Side-chain substitutions in a minibinder against THEM6

The target is the protein THEM6.

Target sequence: MDTSIQSFIVCPHDCDINLHLTNARYFSFMDLGRTLHMAESGLLRLTLKHRWKLIASAQEIAYLRELPPFHRFQLHTTLLGWDNKYCYFEQRFERDGRLYSLGHSRVAIVGSGKVLDPGRVMGMLDPDCQASELPAQIKAWKQMLSVKRQVLSRD

Starting binder sequence: GPMAAEKEYDGIPVLIIIDLEEYELTLIARKNANFDSQKKVLKQFGFDPEEIDEVEKGPRIYIDPDFELIVTVAQTADGLTATVRPEPN

In silico complex, binder last:
């Protein structure tokens, strides 16, 4: 799976009162990184053709080191794989070869009011495409999200 | 609103603008001394090589046969620009 890399500079308006990149701005960069990954892979063009919607249905991030203003960082976005309903991305905030934050995004592709099977969508781009087994971290995250869904159920 | 980012391809800055509400993608291979490199980068993005090679004769408009998307390629003040969108509903 190909990795898309973007370089950004932390601007003062991206920072909180402690002069570090605010937590909310991480999610904005993650949205941009996933969209650029899709543009490079051809998935974005397919989305434009069919007028699909791309919905980040869940995201998580672990913060390891703070990014101060005027520092350049790289966002690495990788499509880890998919199940029959969602695509899973890993997004790494790195600087000077060190990991500053590690995030994951779960994305649904919605067309005509229905969640599309990502395996069929990826097959439209590459008929030889096969899903890799999802990493253990994603399997654990899926389990946690499943428990959360059960708690929210009124049945 | 539209999302924008810049990334280098073969040393050429490419500005990528994405509007998911209007379903539009714009790529701008930024102006530099090497026009052939701008053309090469857009071709690597999958734009029609013959249409790109003809851009010096004026703006090009064509239908991408693989995705049935309207493509416009033109030289602009910002660089060699390609815009992609579906046909209007």
């Amino acid at each position: 799976m190909d990795t898309s890399i973007q370089s950004f500079i932390v601007c003062p308006h991206d920072c909180d009162i402690n002069l570090h990149l605010t937590n909310a701005r991480y999610f904005s960069f993650m949205d941009l990184g996933r969209t650029l990954h899709m543009a490079e892979s051809g998935l974005l063009r397919l989305t434009l053709k069919h007028r699909w919607k791309l919905i980040a249905s869940a995201q998580e991030i672990a913060y390891l080191r703070e990014l101060p203003p005027f520092h350049r960082f790289q966002l690495h976005t990788t499509l880890l794989g998919w199940d029959n309903k969602y695509c899973y991305f890993e997004q790494r905030f790195e600087r000077d070869g060190r990991l500053y934050s590690l995030g994951h995004s779960r994305v649904a592709i919605v067309g005509s009011g229905k969640v599309l099977d990502p395996g069929r969508v990826m097959g439209m781009l590459d008929p030889d495409c096969q899903a890799s087994e999802l990493p253990a971290q994603i399997k654990a995250w899926k389990q946690m999200l499943s428990v959360k869904r059960q708690v929210l159920s009124r049945d | 609103g539209p999302m924008a980012a810049e990334k280098e391809y073969d040393g050429i800055p490419v500005l990528i603008i994405i509007d998911l509400e209007e379903y539009e993608l714009t790529l701008i291979a930024r102006k530099n001394a090497n026009f052939d490199s701008q053309k090469k980068v857009l071709k690597q993005f999958g734009f029609d090589p013959e249409e790109i090679d003809e851009v010096e004769k004026g703006p090009r408009i064509y239908i991408d046969p693989d995705f049935e998307l309207i493509v416009t390629v033109a030289q602009t003040a910002d660089g060699l620009t390609a815009t992609v969108r579906p046909e209007p509903n």

All structures, and all verdicts on whether binding rises, falls or holds, are computed rather than measured.

1. The A5I variant is predicted to bind far more strongly than the starting design. Ala5, on the binder's first strand, rests against Leu32 and Leu36 of a target helix, whereas Ile5 lies against Thr35 and Leu36. Elsewhere, binder Val84 meets target Leu48, and binder Ile16 leaves target Leu36. The larger, β-branched side chain suits a strand and probably covers this mostly nonpolar surface more fully than a methyl group can. A5I is carried forward.

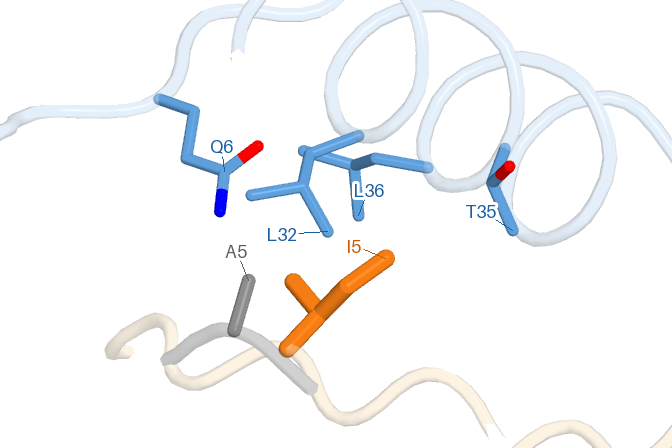
A5I beside target Gln6, Leu32, Thr35 and Leu36, with the old side chain in gray, the new one in orange and target residues in blue. Here and below, any dashes link polar atoms that lie close in one sampled model; a bond that most other predictions lack is treated as absent in the text.

2. Under Y9R/E24N/D66S, predicted binding is far worse than for the best design so far. Binder Tyr9, on the first strand, lies against target Glu40 and hydrogen-bonds to it. Arg9 makes no lasting contact despite its complementary charge. Binder positions 24 and 66 are marginal to the interface, and a new salt bridge from binder Glu68 to target Lys49 does not compensate. Losing the tyrosine is the likeliest cause, though it is not tested alone.

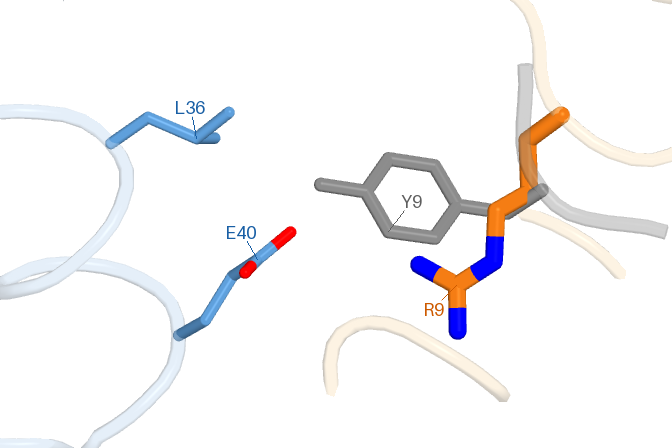
Y9R with target Leu36 and Glu40.

3. Computed affinity following M3Q/G46S turns out higher. On the binder's first strand, Met3 touches target Asp31, Leu32 and Thr35; Gln3 gives up Asp31 but adds a hydrogen bond to Thr35. Binder loop residue 46 only grazes target Arg45, as either glycine or serine. Binder Tyr23 also settles against target Trp52, and binder Asp64 forms a salt bridge with target Arg45. The gain cannot be assigned to either substitution alone, and both are carried forward.

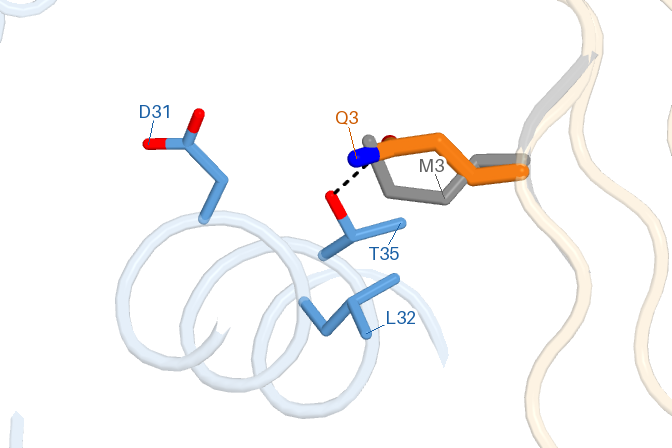
M3Q with target Asp31, Leu32 and Thr35.

4. For Y23D/F47P/N89A, the prediction is a far looser binder. Tyr23, on the binder's third strand, lies against target Leu48, Arg51 and Trp52 and hydrogen-bonds to the backbone of the latter two. In the binder's loops, Asn89 hydrogen-bonds to target Arg51 and Phe47 skims target Arg45. The variant cannot be placed reliably on the target, so its contacts are unknown. Exchanging a well-engaged ring for a short carboxylate is a plausible cause, although the other substitutions may contribute.

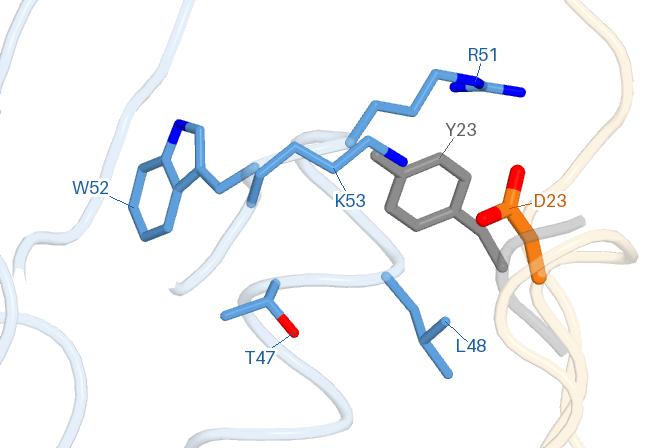
Y23D with target Thr47, Leu48, Arg51, Trp52 and Lys53.

5. Once I5V is made, the modelled interaction is about as strong as in the best design so far. Binder Val5 keeps the contacts of isoleucine with target Thr35 and Leu36 and also reaches Leu32. Other contacts shift both ways: binder Ile16 meets target Ala39, for example, while binder Ile18 leaves target Thr35. A smaller branched hydrocarbon appears sufficient for this patch, but it offers no advantage, and Ile5 stays.

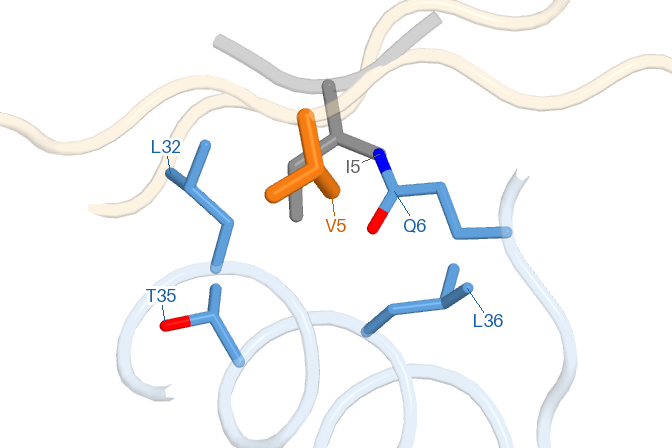
I5V with target Gln6, Leu32, Thr35 and Leu36.

6. The F45D/S46D/F67Y variant is predicted to bind far less strongly. Beforehand, binder Phe45, in the first helix, hydrogen-bonds through its backbone to target Arg45, which binder Ser46 just brushes. Binder loop residue Phe67 lies against target Arg45, Leu46 and Lys49. No dependable bound arrangement emerges for the variant, so contacts cannot explain the loss. Adjacent aspartates might disturb the end of the helix, or the added hydroxyl might be costly to bury.

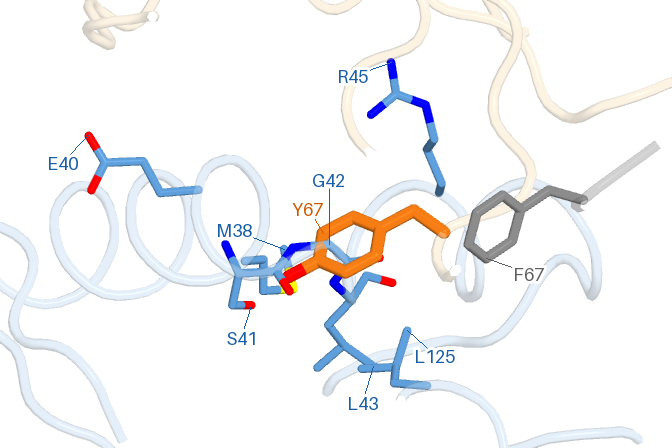
F67Y, with the variant overlaid on the earlier design's pose, near target residues including Glu40, Gly42, Arg45 and Leu125.

7. Under F45M/E54K/D66K, predicted binding is better. Binder Met45 keeps the backbone hydrogen bond to target Arg45. Position 54, in the binder's second helix, has no persistent contact before or after, and loop residue Lys66 only skirts target Lys49 and Leu125. Binder Ile5 gains target Leu32 and binder Pro86 gains target Leu48, but binder Tyr23 loses target Trp52 and binder Asp64 loses its salt bridge. These mixed shifts do not explain the improvement. All three substitutions are carried forward.

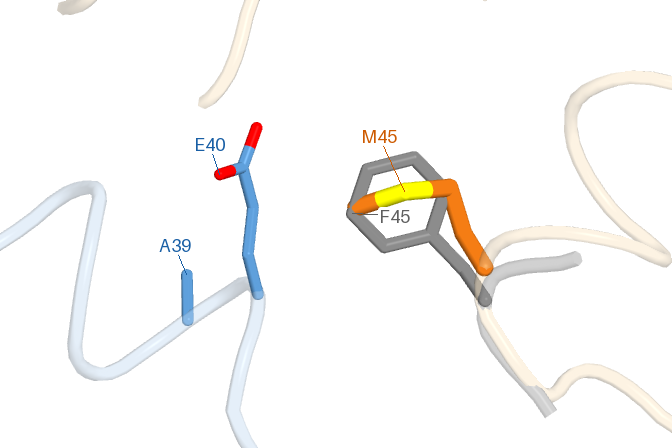
F45M with target Ala39 and Glu40.

8. Computed affinity following Q3Y turns out essentially unchanged. Binder Tyr3 lies across target Asp31, Leu32 and Thr35 without the hydrogen bond that glutamine makes to Thr35, and binder Ile5 loses touch with target Leu32. The ring's broader surface may make up for these losses, or the hydrogen bond may simply be worth little. Gln3 is retained.

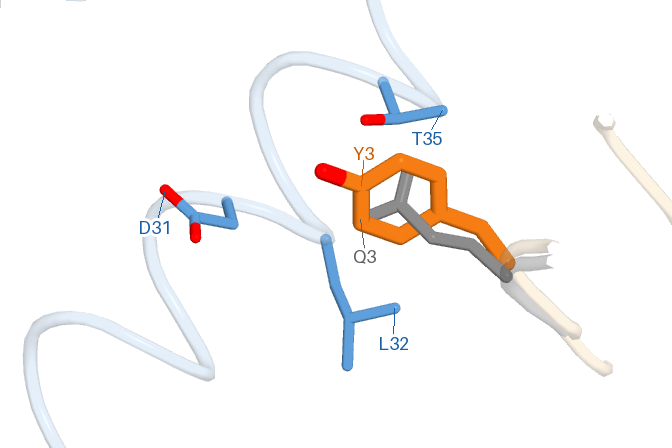
Q3Y with target Asp31, Leu32 and Thr35.

9. With I5T/P86S/N89D, the binder is expected to be looser than the best design so far. Binder Ile5 contacts target Gln6, Leu32, Thr35 and Leu36, whereas Thr5 only hydrogen-bonds to Gln6. In the binder's tail, Ser86 replaces the packing of proline against target Leu48 and Arg51 with hydrogen bonds, and Asp89 loses the hold of asparagine on that arginine. The new polar bonds, which must compete with water, seem not to repay the lost packing, though no single substitution can be blamed.

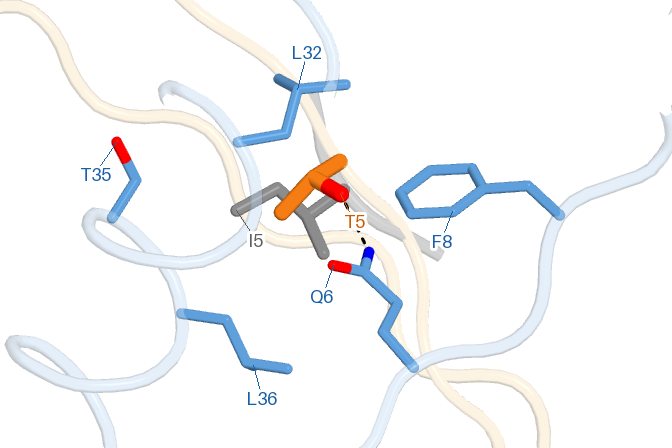
I5T with target Gln6, Phe8, Leu32, Thr35 and Leu36.

10. Once F67L is made, the predicted interaction is largely preserved. In the binder's loop, Phe67 lies against target Arg45, Leu46 and Leu125, while Leu67 lies against Arg45 and Lys49. Arginine and lysine have long hydrocarbon stems, which probably offer leucine an adequate alternative surface. An aromatic ring thus seems dispensable here, but with nothing gained, Phe67 stays.

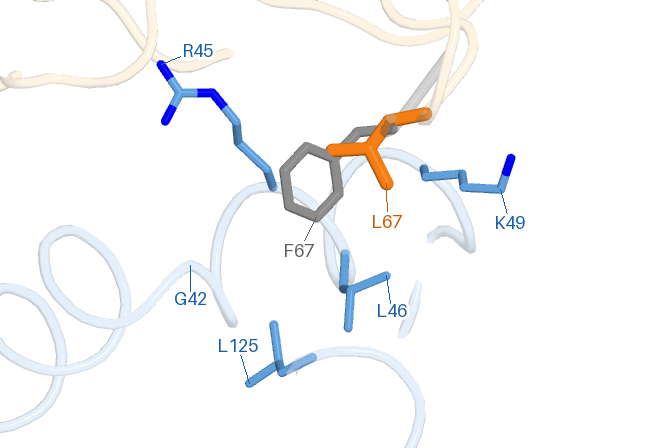
F67L with target Gly42, Arg45, Leu46, Lys49 and Leu125.

11. The L69R variant is predicted to bind far less strongly than the best design so far. Leu69, on the binder's fifth strand, nestles among target Arg45, Leu48 and Lys49. With arginine there, the binder has no trustworthy placement on the target. This lone substitution marks the position as sensitive, probably because it removes a compact hydrophobic contact and brings a long, positive side chain between like charges. Leu69 is retained.

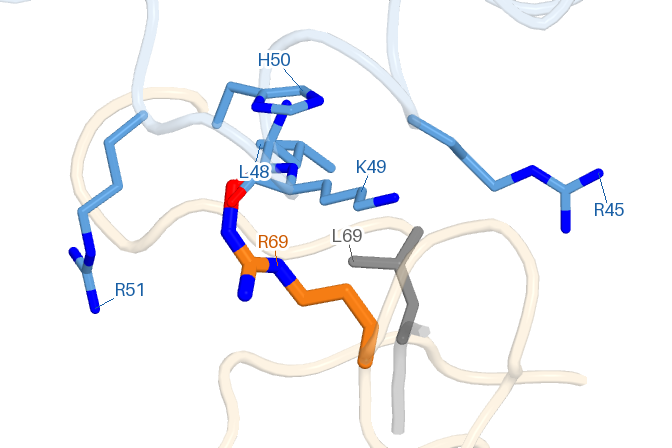
L69R with target Arg45, Leu48, Lys49, His50 and Arg51.

12. Under Q3M, modelled binding is about the same. Restoring the binder's original methionine recovers contact with target Asp31, keeps Leu32 and Thr35, and removes the hydrogen bond to Thr35. As with tyrosine, that bond appears optional, which cautions against crediting the earlier gain from M3Q/G46S to glutamine alone. Gln3 remains in the design.

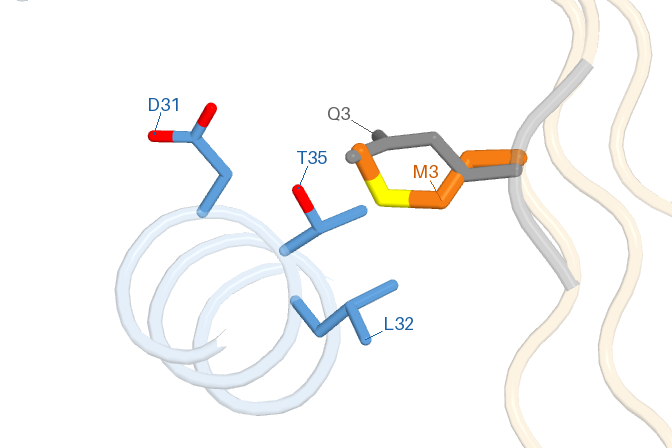
Q3M with target Asp31, Leu32 and Thr35.

13. Predicted affinity following E24K/L69F/P88L turns out far lower. Binder Phe69 still touches target Arg45 and Lys49 but, unlike leucine, misses Leu48. Binder positions 24 and 88 make glancing contacts at most. Changes spread across the interface, including loss of the hydrogen bond from binder Tyr23 to the backbone of target Arg51. The bulky ring may shift how the binder sits, although its effect is not separated from those of the other substitutions.

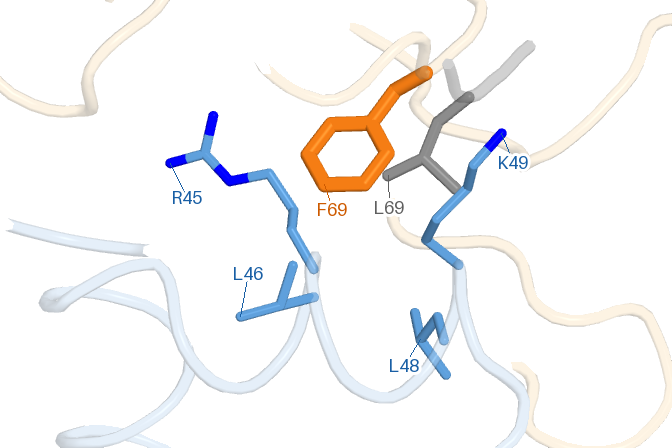
L69F with target Arg45, Leu46, Leu48 and Lys49.

14. For E24I/P88R, the prediction is a binder on par with the best design so far. Before and after, residue 24 on the binder's third strand only grazes target Leu48, as tail residue 88 does target Arg51. Binder Tyr23 regains a hydrogen bond to the backbone of target Trp52, while binder Asn89 loses its bond to target Arg51. Both substituted sites seem peripheral enough to accept quite different chemistry. Neither substitution is kept.

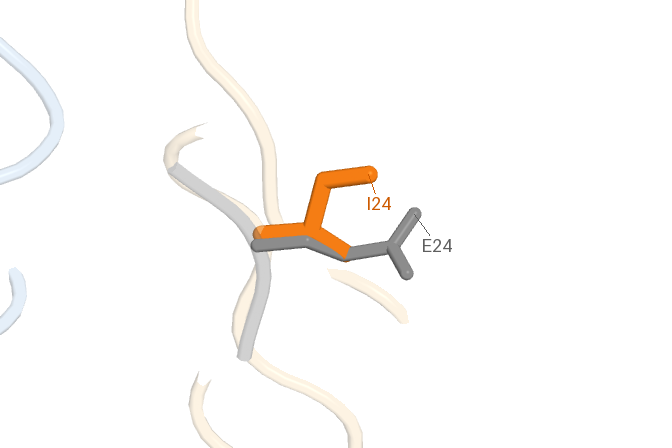
E24I, with no target residue near enough to be drawn.

15. Once I5A/Y23Q/F67Y is made, the modelled interaction is severely undermined. Binder Ala5 scarcely reaches the patch around target Leu32, Thr35 and Leu36 that isoleucine covers. Binder Gln23 still touches target Arg51 but loses both Leu48 and the hydrogen bond to the Arg51 backbone. Binder Tyr67 keeps target Arg45 and Leu46 but not Leu125. Thinner packing at several sites probably adds up, and the result agrees with the large effect of A5I alone.

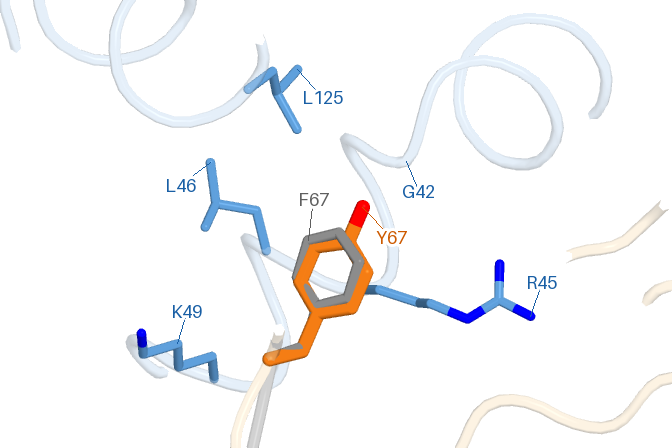
F67Y with target Gly42, Arg45, Leu46, Lys49 and Leu125.

16. The I5V/Y23Q variant is predicted to bind less strongly. Binder Val5 keeps target Leu32, Thr35 and Leu36, though not Gln6. Binder Gln23 touches target Leu48 and Arg51 but lacks the hydrogen bond that tyrosine makes to the Arg51 backbone. Binder Leu25 and Pro86 also lose target Leu44 and Leu48, respectively. Since I5V alone is neutral in an earlier design, Y23Q is the likelier cause, suggesting that a flexible amide cannot stand in for the phenol ring.

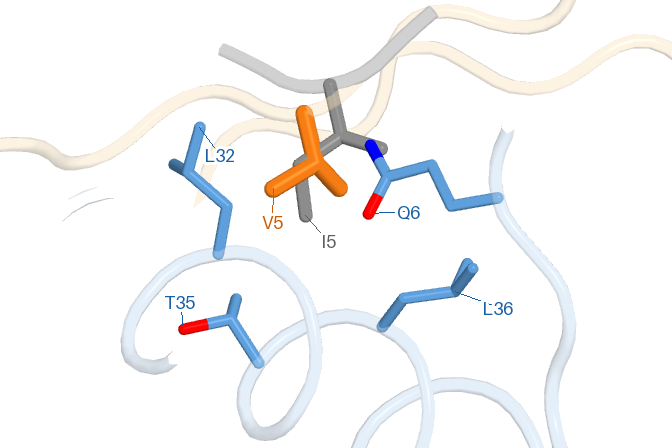
I5V with target Gln6, Leu32, Thr35 and Leu36.

17. Under Y9I/L25V, computed binding is worse. Binder Ile9 has no hydroxyl to offer target Glu40 and makes no stable contact at all. Val25, on the binder's third strand, keeps the contact of leucine with target Leu44 and adds Leu48. Because position 25 stays engaged, the loss more plausibly comes from removing Tyr9, as in the variant containing Y9R, although neither case isolates it.

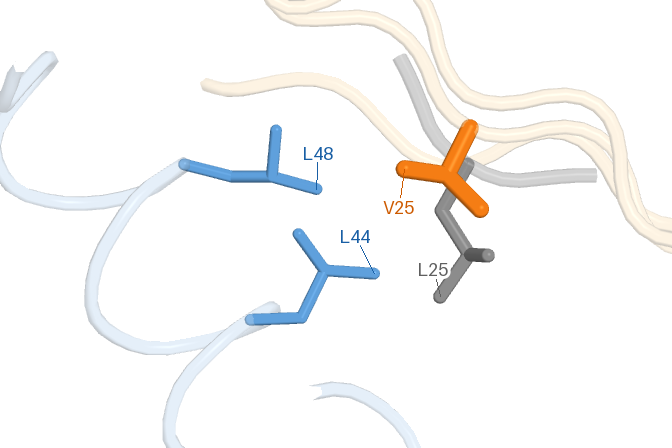
L25V with target Leu44 and Leu48.

18. Predicted affinity following L25F turns out much the same. Binder Phe25 extends beyond target Leu44 to Arg45 and Leu48, while binder Ile5 loses target Leu32. There appears to be room for a larger hydrophobic group here, but wider local contact need not mean a better interface overall. Leu25 is retained.

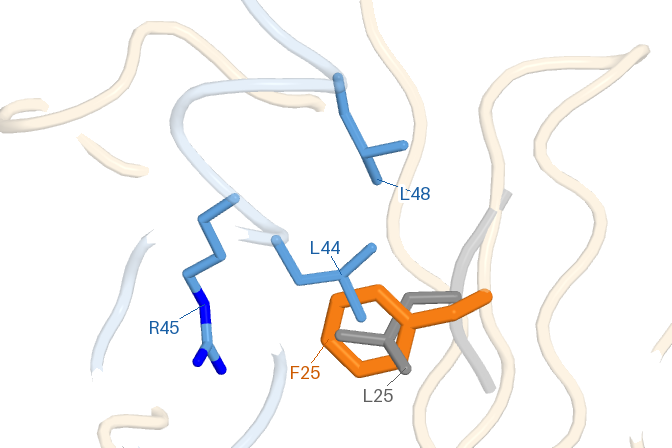
L25F with target Leu44, Arg45 and Leu48.

The best design overall is variant 7, which carries M3Q/A5I/F45M/G46S/E54K/D66K and is predicted, with a confidently modelled interface, to bind far more strongly than the starting design.

Final binder sequence: GPQAIEKEYDGIPVLIIIDLEEYELTLIARKNANFDSQKKVLKQMSFDPEEIDKVEKGPRIYIDPKFELIVTVAQTADGLTATVRPEPN

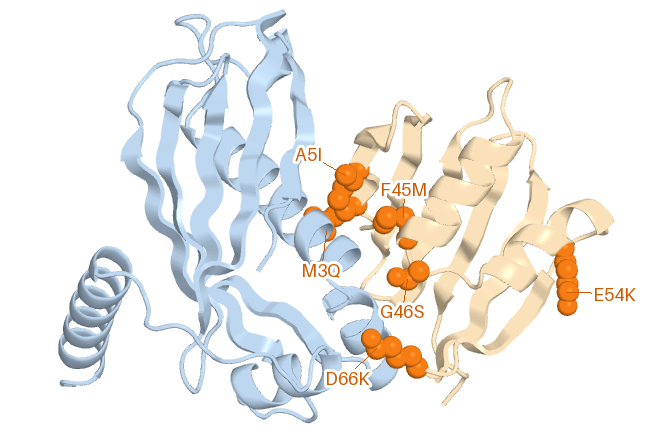
The final complex, with the target in pale blue, the binder in pale orange and the side chains that differ from the start as orange spheres.

Against THEM6, the predictions favor well-fitted nonpolar side chains over the target's helical surfaces around Leu32, Thr35 and Leu36 and from Leu44 to Lys49. The clearest evidence is at binder position 5, best served by isoleucine or valine, and position 69, where leucine sits among target Arg45, Leu48 and Lys49. Combined substitutions also support keeping tyrosine at binder position 9, facing target Glu40, and at position 23, facing target Leu48 and Arg51; each joins packing to a hydrogen bond. Binder Lys7 pairs with target Glu40, and binder Ile18 contacts target Thr35 and Leu44, but their importance is untested.

The predictions leave more freedom elsewhere in the binder: position 3 accepts glutamine, methionine or tyrosine, and positions 25 and 67 accept leucine or phenylalanine. They disfavor alanine at position 5 and arginine at 69. Less certainly, because other substitutions accompany them, they also disfavor threonine at 5, phenylalanine at 69, tyrosine at 67, aspartates at 45 and 46, and removal of Tyr9 or Tyr23. In these models, an added hydrogen bond or a seemingly complementary charge is no dependable replacement for a side chain that already fits.